# Reshaping a minibinder for an Aurantimonas DUF2019 protein

The surface our binder covers is mostly helical, a patchwork of charged, polar and oily side chains on a DUF2019 domain-containing protein from Aurantimonas. The binder is a minibinder of 65 residues.

The target sequence: MTLVSEKNLGGMAVDELLAAYVALCLRQFDANEVEDSRRYNATFPIVMAIETELESRAGDQRRALMGLFDHPNIQVRPQAARACRSVAPVAAAALLEEIRASQRFPQAADAGMWLRGARRDAAKRKH

The starting binder: MLDEKFKEYSEALIKRLKEKGASEEILKEAEEFLEENKDWIANGSIETVVRNAYNSLVIEFPELA

Here is the predicted structure of the unmutated complex.
């Protein structure tokens, strides 16, 4: 059973999409804690579909994910920051640096990778 | 010992990426990831380390999916 399917996203309000995003991140967190990679991997398509749906909405509604930057769970914060790299590059990079510096794994390792991705994004924009 | 575990995990990740047809850019990022996190990698289970690294790379480079 999933909280959200890719087929139903277009009818959801932004707040509903955010709630689903948090629920998927919490599932990722639980999957990491019990080393269940299959459960973790099953969340990726839905997380990406939510980000794509938000991007497609007027004004690029991915910026709504910035509301998750102060979420208490260490899986939610860096995932939201990664998604906001283009719409809020300074705030996203700052949060990713904070998560990397925390040395809490695996999230610190993800944050390092996503910071390097943010630098690649910035380099491409200078052209 | 640390160098041996790091080499084992690095080889496993690179092998999986090459089987998926990963570009030179993806392989370079994988190497940077491994080096940045080598202490965690050396102290983790190989399944957890390789799967976490691959999962993060799929997010960053969706063509791997």
């Amino acid at each position: 059973m999933t909280l959200v399917s890719e087929k139903n996203l277009g009818g959801m309000a932004v707040d509903e999409l955010l709630a689903a995003y948090v629920a998927l991140c919490l599932r990722q967190f639980d999957a990491n804690e019990v080393e269940d990679s299959r459960r973790y991997n099953a969340t990726f398509p839905i997380v990406m579909a939510i980000e794509t749906e938000l991007e497609s909405r007027a004004g690029d509604q991915r910026r709504a994910l910035m509301g998750l930057f102060d979420h208490p769970n260490i899986q939610v914060r860096p995932q939201a920051a990664r998604a906001c790299r283009s719409v809020a590059p300074v705030a996203a990079a700052a949060l990713l640096e904070e998560i990397r510096a925390s040395q809490r794994f695996p999230q610190a390792a993800d944050a390092g990778m996503w910071l390097r991705g943010a630098r690649r994004d910035a380099a491409k924009r200078k052209h | 010992m640390l160098d041996e575990k790091f080499k084992e995990y690095s080889e496993a990740l690179i092998k999986r990426l090459k089987e998926k047809g990963a570009s030179e850019e993806i392989l370079k990022e994988a190497e940077e990831f491994l080096e940045e996190n080598k202490d965690w990698i050396a102290n983790g289970s190989i399944e957890t380390v390789v799967r976490n690294a691959y999962n993060s790379l799929v997010i960053e480079f969706p063509e791997l999916a």

All structures and binding effects here are computed predictions, and experiments might show something different. Each round mutates the binder and compares the variant with the parent, the best design so far.

## Round 1: E32D+E60I

Would E32D+E60I bind less well than the starting design? Yes, it is predicted to bind less well, so the parent stays.

The shorter D32 still touches target R116, but its salt bridge moves to target R120. On binder helix 3, I60 trades glutamate's salt bridges with target R85 and R120 for contact with target M113 and W114. Oily contact may be poor compensation for charge pairing, though either mutation could be responsible.

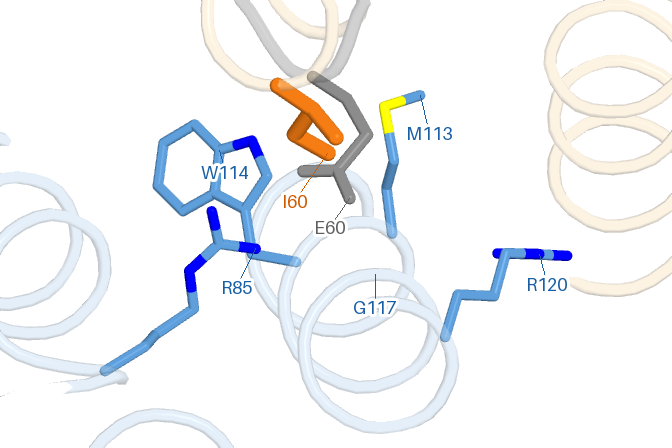
E60I, with the old side chain in gray, the new one in orange, and target R85, M113, W114 and R120 in blue. In every panel, a dashed line is a polar contact in that particular model; some don't hold up in repeat predictions, and the text doesn't count them.

## Round 2: I59Y

Does I59Y raise binding? In the prediction it does, and this variant becomes the parent.

Binder I59, on helix 3, rests against target F44, M48 and R82. Tyrosine keeps those neighbours, reaches target W114, and hydrogen-bonds to target Q28 and Q79. The site seems to suit a ring with a polar tip, enough to outweigh the hydrogen bond lost between binder N55 and target N41.

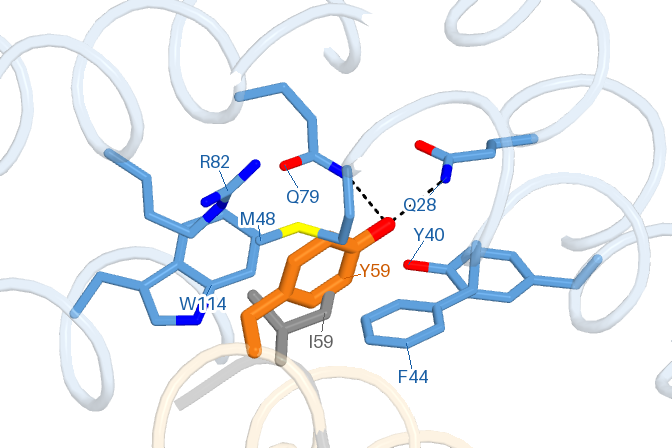
I59Y among target Q28, F44, M48, Q79, R82 and W114.

## Round 3: N37I

Is N37I likely to make the binder stickier? Yes, it is expected to be stickier, and it joins I59Y in the parent.

Binder N37, on helix 2, touches target A109, whereas isoleucine has no lasting contact with the target. Nearby, binder F33 gains target R116, and binder W40 shifts from target P106 and A109 to R100 and A108. The benefit may be indirect, since isoleucine's own contacts do not explain it.

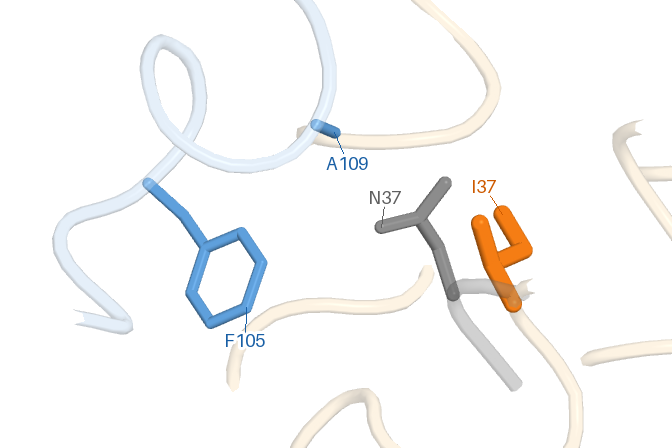
N37I beside target F105 and A109.

## Round 4: E60Y

Can you tell whether E60Y makes the binder less sticky? It is predicted to be far less sticky, and we keep the parent.

Binder E60 pairs with target R85 and R120 and leans on W114. Tyrosine instead lies against target G117, R120 and D121, hydrogen-bonding to D121 and the G117 backbone. These new bonds apparently cannot replace a negative charge between arginines.

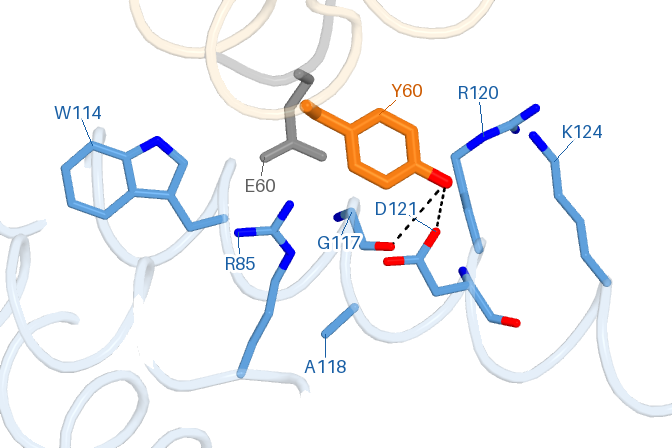
E60Y with target R85, W114, G117, R120 and D121.

## Round 5: S56F+Y59R

Suppose I claim that S56F+Y59R impairs recognition of the target. True? True in the prediction, and severely so; the pair is dropped.

In the parent, little S56 fits against target D110, M113 and W114, while Y59 bonds to target Q28 and Q79. The variant cannot be placed reliably, so its contacts are unknown. Phenylalanine might crowd the interface, and arginine might be repelled by target R82, but both are guesses.

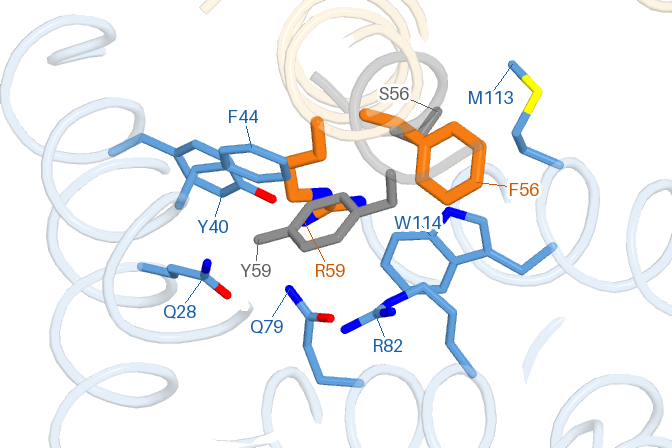
S56F+Y59R laid onto the parent's pose, with target Q28, Q79, R82, M113 and W114.

## Round 6: S56M

Could S56M tighten the binder's grip? No, computed binding falls sharply, and serine stays.

Methionine keeps serine's neighbours, target D110, M113 and W114, and adds target Y40, but the backbone hydrogen bond with W114 disappears. Binder N52 also loses target P106, and binder A65 loses target F44. A longer side chain probably wedges helix 3 out of its close fit.

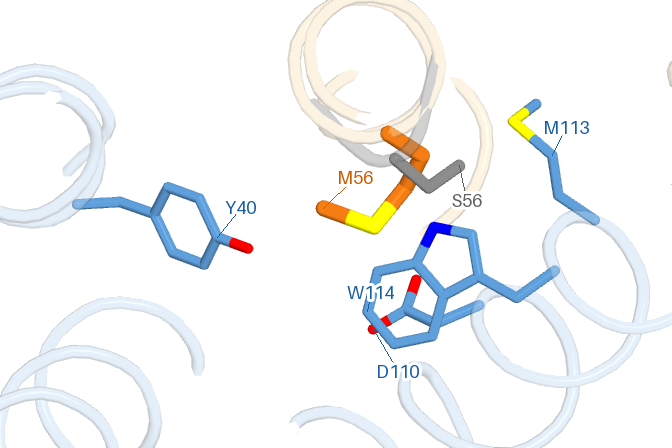
S56M among target Y40, D110, M113 and W114.

## Round 7: A53Y

Would A53Y bind less well than the parent? Yes, far less well by prediction, so it is set aside.

Binder A53, on helix 3, only grazes target M113, and the tyrosine variant yields no trustworthy arrangement of the complex. There may be too little room for a large, rigid ring, but we have no contacts to confirm that.

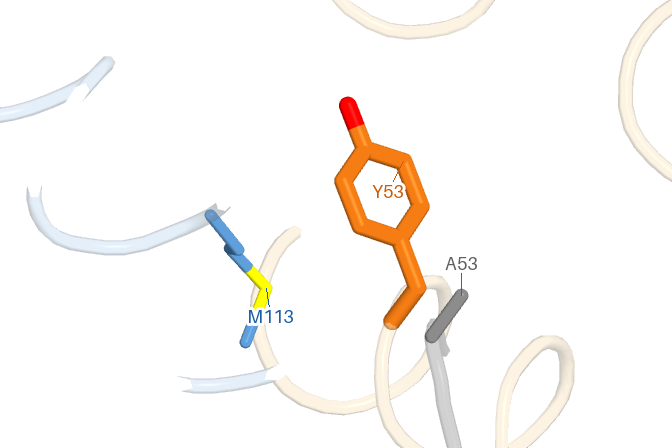
A53Y near target M113.

## Round 8: E36K+R51Y

Does E36K+R51Y raise binding? It doesn't; it greatly lowers predicted binding, and the parent stands.

Binder E36, on helix 2, forms salt bridges with target R100, R116 and R119. Lysine removes them and puts a positive charge beside R116. On helix 3, binder R51 gives up its salt bridge with target E35, and tyrosine rests on target S37 instead. Each mutation undoes a charge match, so both plausibly contribute.

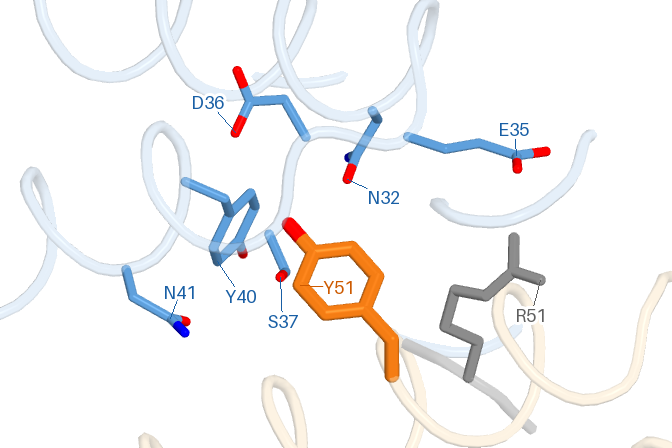
R51Y with target N32, E35, S37 and Y40.

## Round 9: F33S

Is F33S likely to make the binder stickier? No, we expect it to be much less sticky, and phenylalanine remains.

From helix 2, binder F33 covers target A109, M113 and R116. Serine still touches M113 and hydrogen-bonds to R116, but leaves A109, and binder E36 loses its salt bridge with target R100. This patch seems to need broad nonpolar cover, which a small hydroxyl cannot supply.

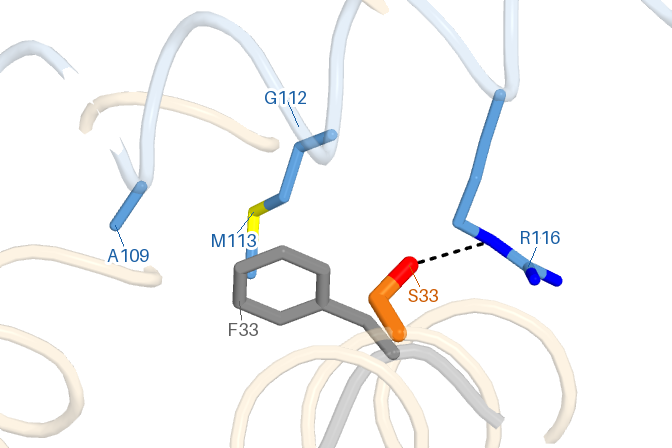
F33S against target A109, G112, M113 and R116.

## Round 10: V58Y+E60S

What do you think: does V58Y+E60S leave the binder less sticky? Yes, far less sticky as modelled, and neither mutation is kept.

In the parent, V58 on helix 3 touches target F44, and E60 pairs with target R85 and R120. The variant's position on the target is too uncertain to read. Losing the acid is a reasonable suspect, given E60Y, but the tyrosine at position 58 may also matter.

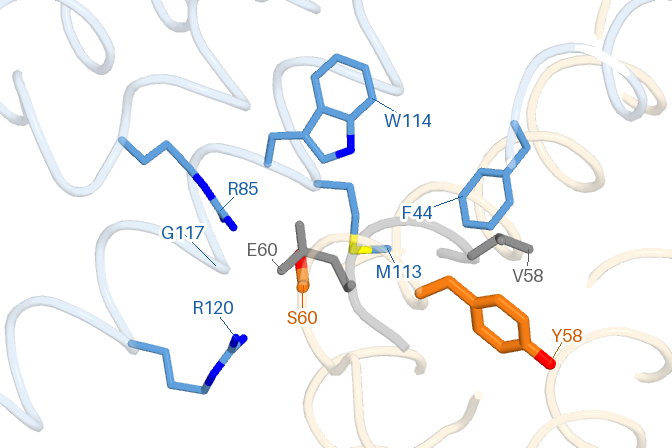
V58Y+E60S with target F44, R85, W114 and R120.

## Round 11: E32L

E32L would impair recognition: true or false? True, predicted recognition suffers badly, and the parent is unchanged.

Binder E32, on helix 2, forms a salt bridge with target R116. Leucine can lie along that arginine but cannot answer its charge, and binder F33 loses touch with R116 too. A salt bridge appears between binder E25 and target R120, apparently without making up the difference.

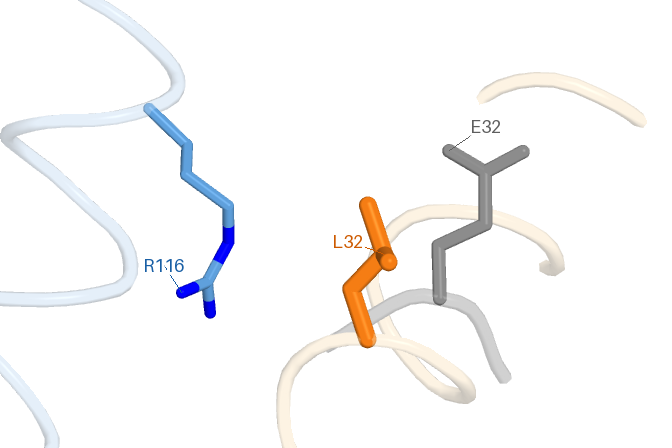
E32L beside target R116.

## Round 12: E36L+N52T

Could E36L+N52T strengthen the binder's hold? No, the modelled hold is much weaker, and the pair is discarded.

Binder L36 stays against target R116 but forfeits the salt bridges with target R100, R116 and R119. On helix 3, T52 touches target P106 just as asparagine does. The missing charge is the likelier cause, though this round does not isolate it.

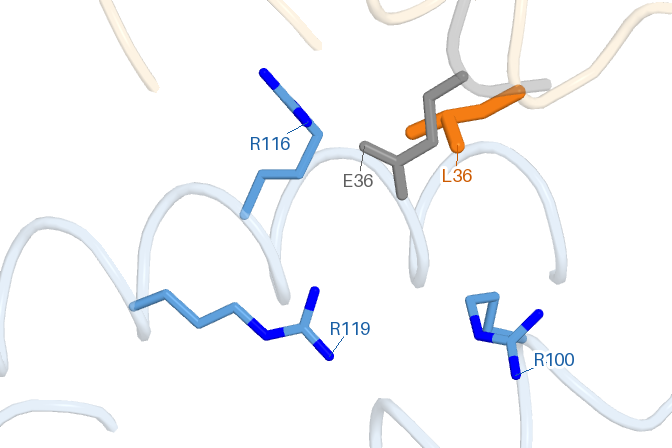
E36L facing target R100, R116 and R119.

## Round 13: E36Q+I41K+L57I

Would E36Q+I41K+L57I bind less well than the parent? Yes, its computed binding is far weaker, so none of these goes forward.

Glutamine has roughly glutamate's shape without the charge, and binder Q36 merely brushes target R116 and its surroundings. Binder K41 loses isoleucine's contact with target F105, while I57 keeps leucine's contact with target M113. Every replacement of E36 fares badly, which suggests its charge matters, although each comes with other mutations.

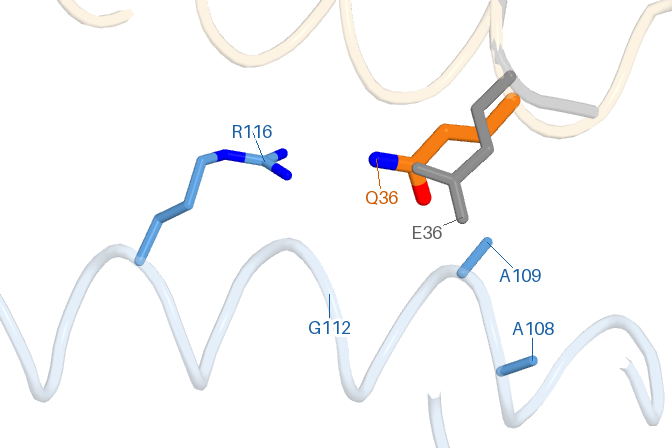
E36Q, with the parent laid onto the variant's pose, near target A108, A109, G112 and R116.

## Round 14: E32R

Would you say E32R raises binding? It doesn't; predicted binding drops steeply, and glutamate stays.

Binder R32 touches target R116, but the former salt bridge becomes a meeting of positive charges. Together with E32L, this suggests that contact with R116 is not enough and that the opposite charge is what counts.

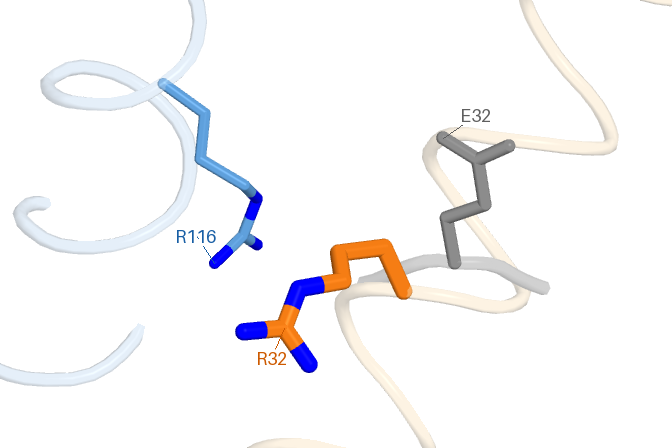
E32R beside target R116.

## Round 15: I41W+V58L

Is I41W+V58L likely to make the binder stickier? No, it is predicted to be less sticky, and we keep the parent.

Binder I41, on helix 2, touches target F105, but the bulkier tryptophan finds no stable partner on the target. Binder L58 simply preserves valine's contact with target F44. The extra bulk seems to buy little, and binder W40 and V49 lose target A108 and A109, respectively.

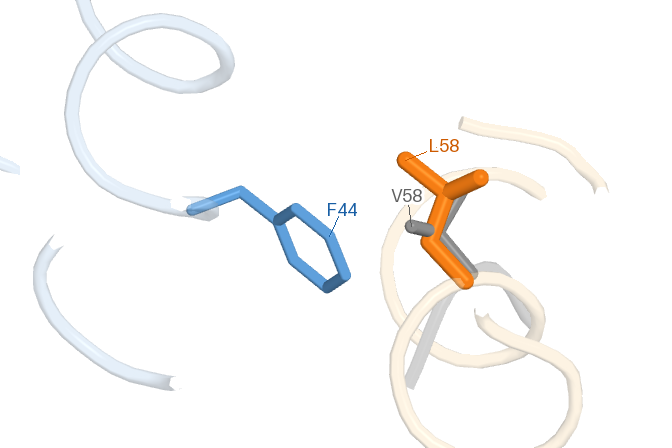
V58L next to target F44.

## Round 16: A53K

Tell me, does A53K make the binder less sticky? Yes, much less sticky in the prediction, so it is left behind.

Where alanine hardly reaches target M113, lysine presses against it and forms a salt bridge with target D110. However, binder F33 loses target M113 and R116, and binder W40 loses target R100. The long, charged side chain probably gains its salt bridge at the expense of helix 2's fit.

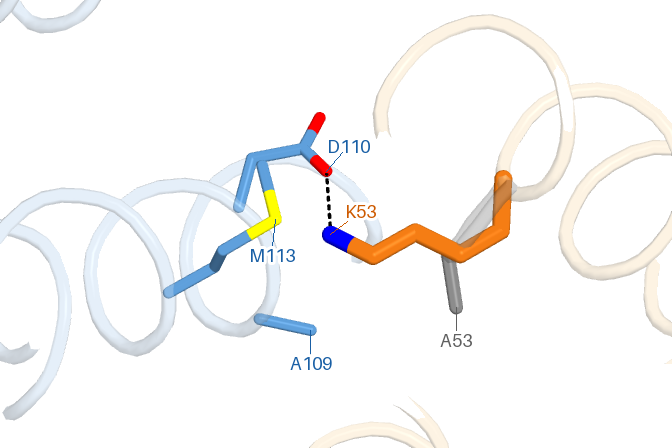
A53K with target A109, D110 and M113.

## Round 17: G44F+V58R

Is it true that G44F+V58R would impair recognition? No, predicted recognition improves, and both mutations enter the parent.

Binder G44 sits in a loop with no persistent target contact, and phenylalanine there reaches target F105. Binder T48 and N52 also gain F105, though binder I41 loses it. Meanwhile R58 keeps valine's contact with the target's own F44 and adds a hydrogen bond to target N41, as suits a long hydrocarbon stem with a polar end. Either mutation, or both, may supply the gain.

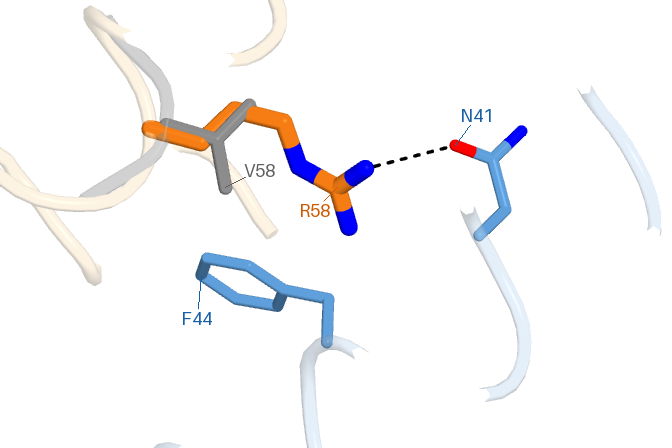
V58R with target N41 and F44.

## Round 18: A42D+N52V+A53I

Could A42D+N52V+A53I boost the binder's grip? Yes, it is predicted to boost binding, and all three are carried forward.

Binder position 42, in a loop, has no settled target contact before or after. V52 gives up asparagine's hydrogen bond to target D110, keeps target F105 and adds P106, a nonpolar pair well suited to valine. I53, like alanine, only skims target M113, while binder F33 gains target G112 and R116. Better nonpolar fit is a plausible explanation, but we cannot credit any one mutation.

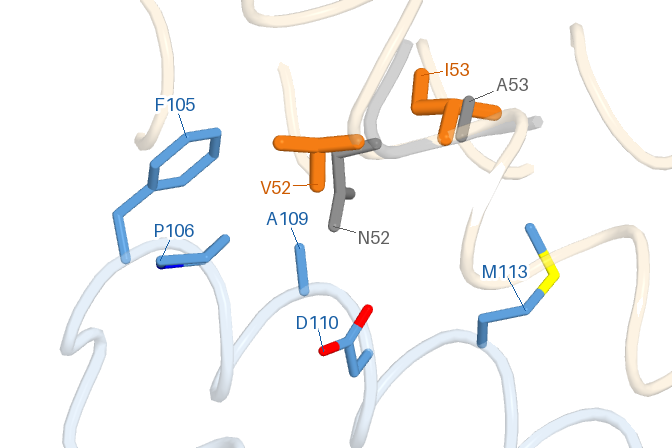
N52V+A53I near target F105, P106, A109, D110 and M113.

## What this target wants

The best design overall carries N37I+A42D+G44F+N52V+A53I+V58R+I59Y. It is predicted to bind far better than the start, and its interface is modelled with confidence.

Its sequence: MLDEKFKEYSEALIKRLKEKGASEEILKEAEEFLEEIKDWIDNFSIETVVRVIYNSLRYEFPELA

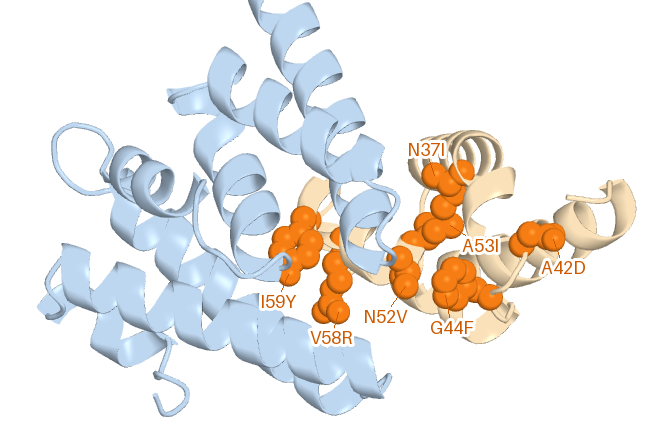
The whole final complex, with the target in pale blue, the binder in pale orange, and side chains that differ from the start as orange spheres.

The predictions favor acids facing the target's arginines: binder E32 against R116, E36 against R100 and R116, and E60 against R85 and R120. Binder R51 supplies the reverse pairing with target E35. Every variant that neutralizes or reverses one of these charges is predicted to bind less well.

They also favor well-placed rings, with binder F33 over target A109 and M113, and binder Y59 against target F44, M48 and W114, its hydroxyl reaching Q28 and Q79. Isoleucine is preferred to asparagine at binder position 37, for reasons the contacts leave open. Nonpolar F44 and V52 on the binder around target F105, and binder R58 reaching target N41, are supported only as parts of combined changes.

Finally, the predictions favor restraint where the fit is close. Binder position 56 does best as a small serine, and position 53 accepts alanine or, in combination, isoleucine, but disfavors tyrosine and lysine. They argue against adding a hydrogen bond or salt bridge when it costs the surrounding packing or an existing charge pair.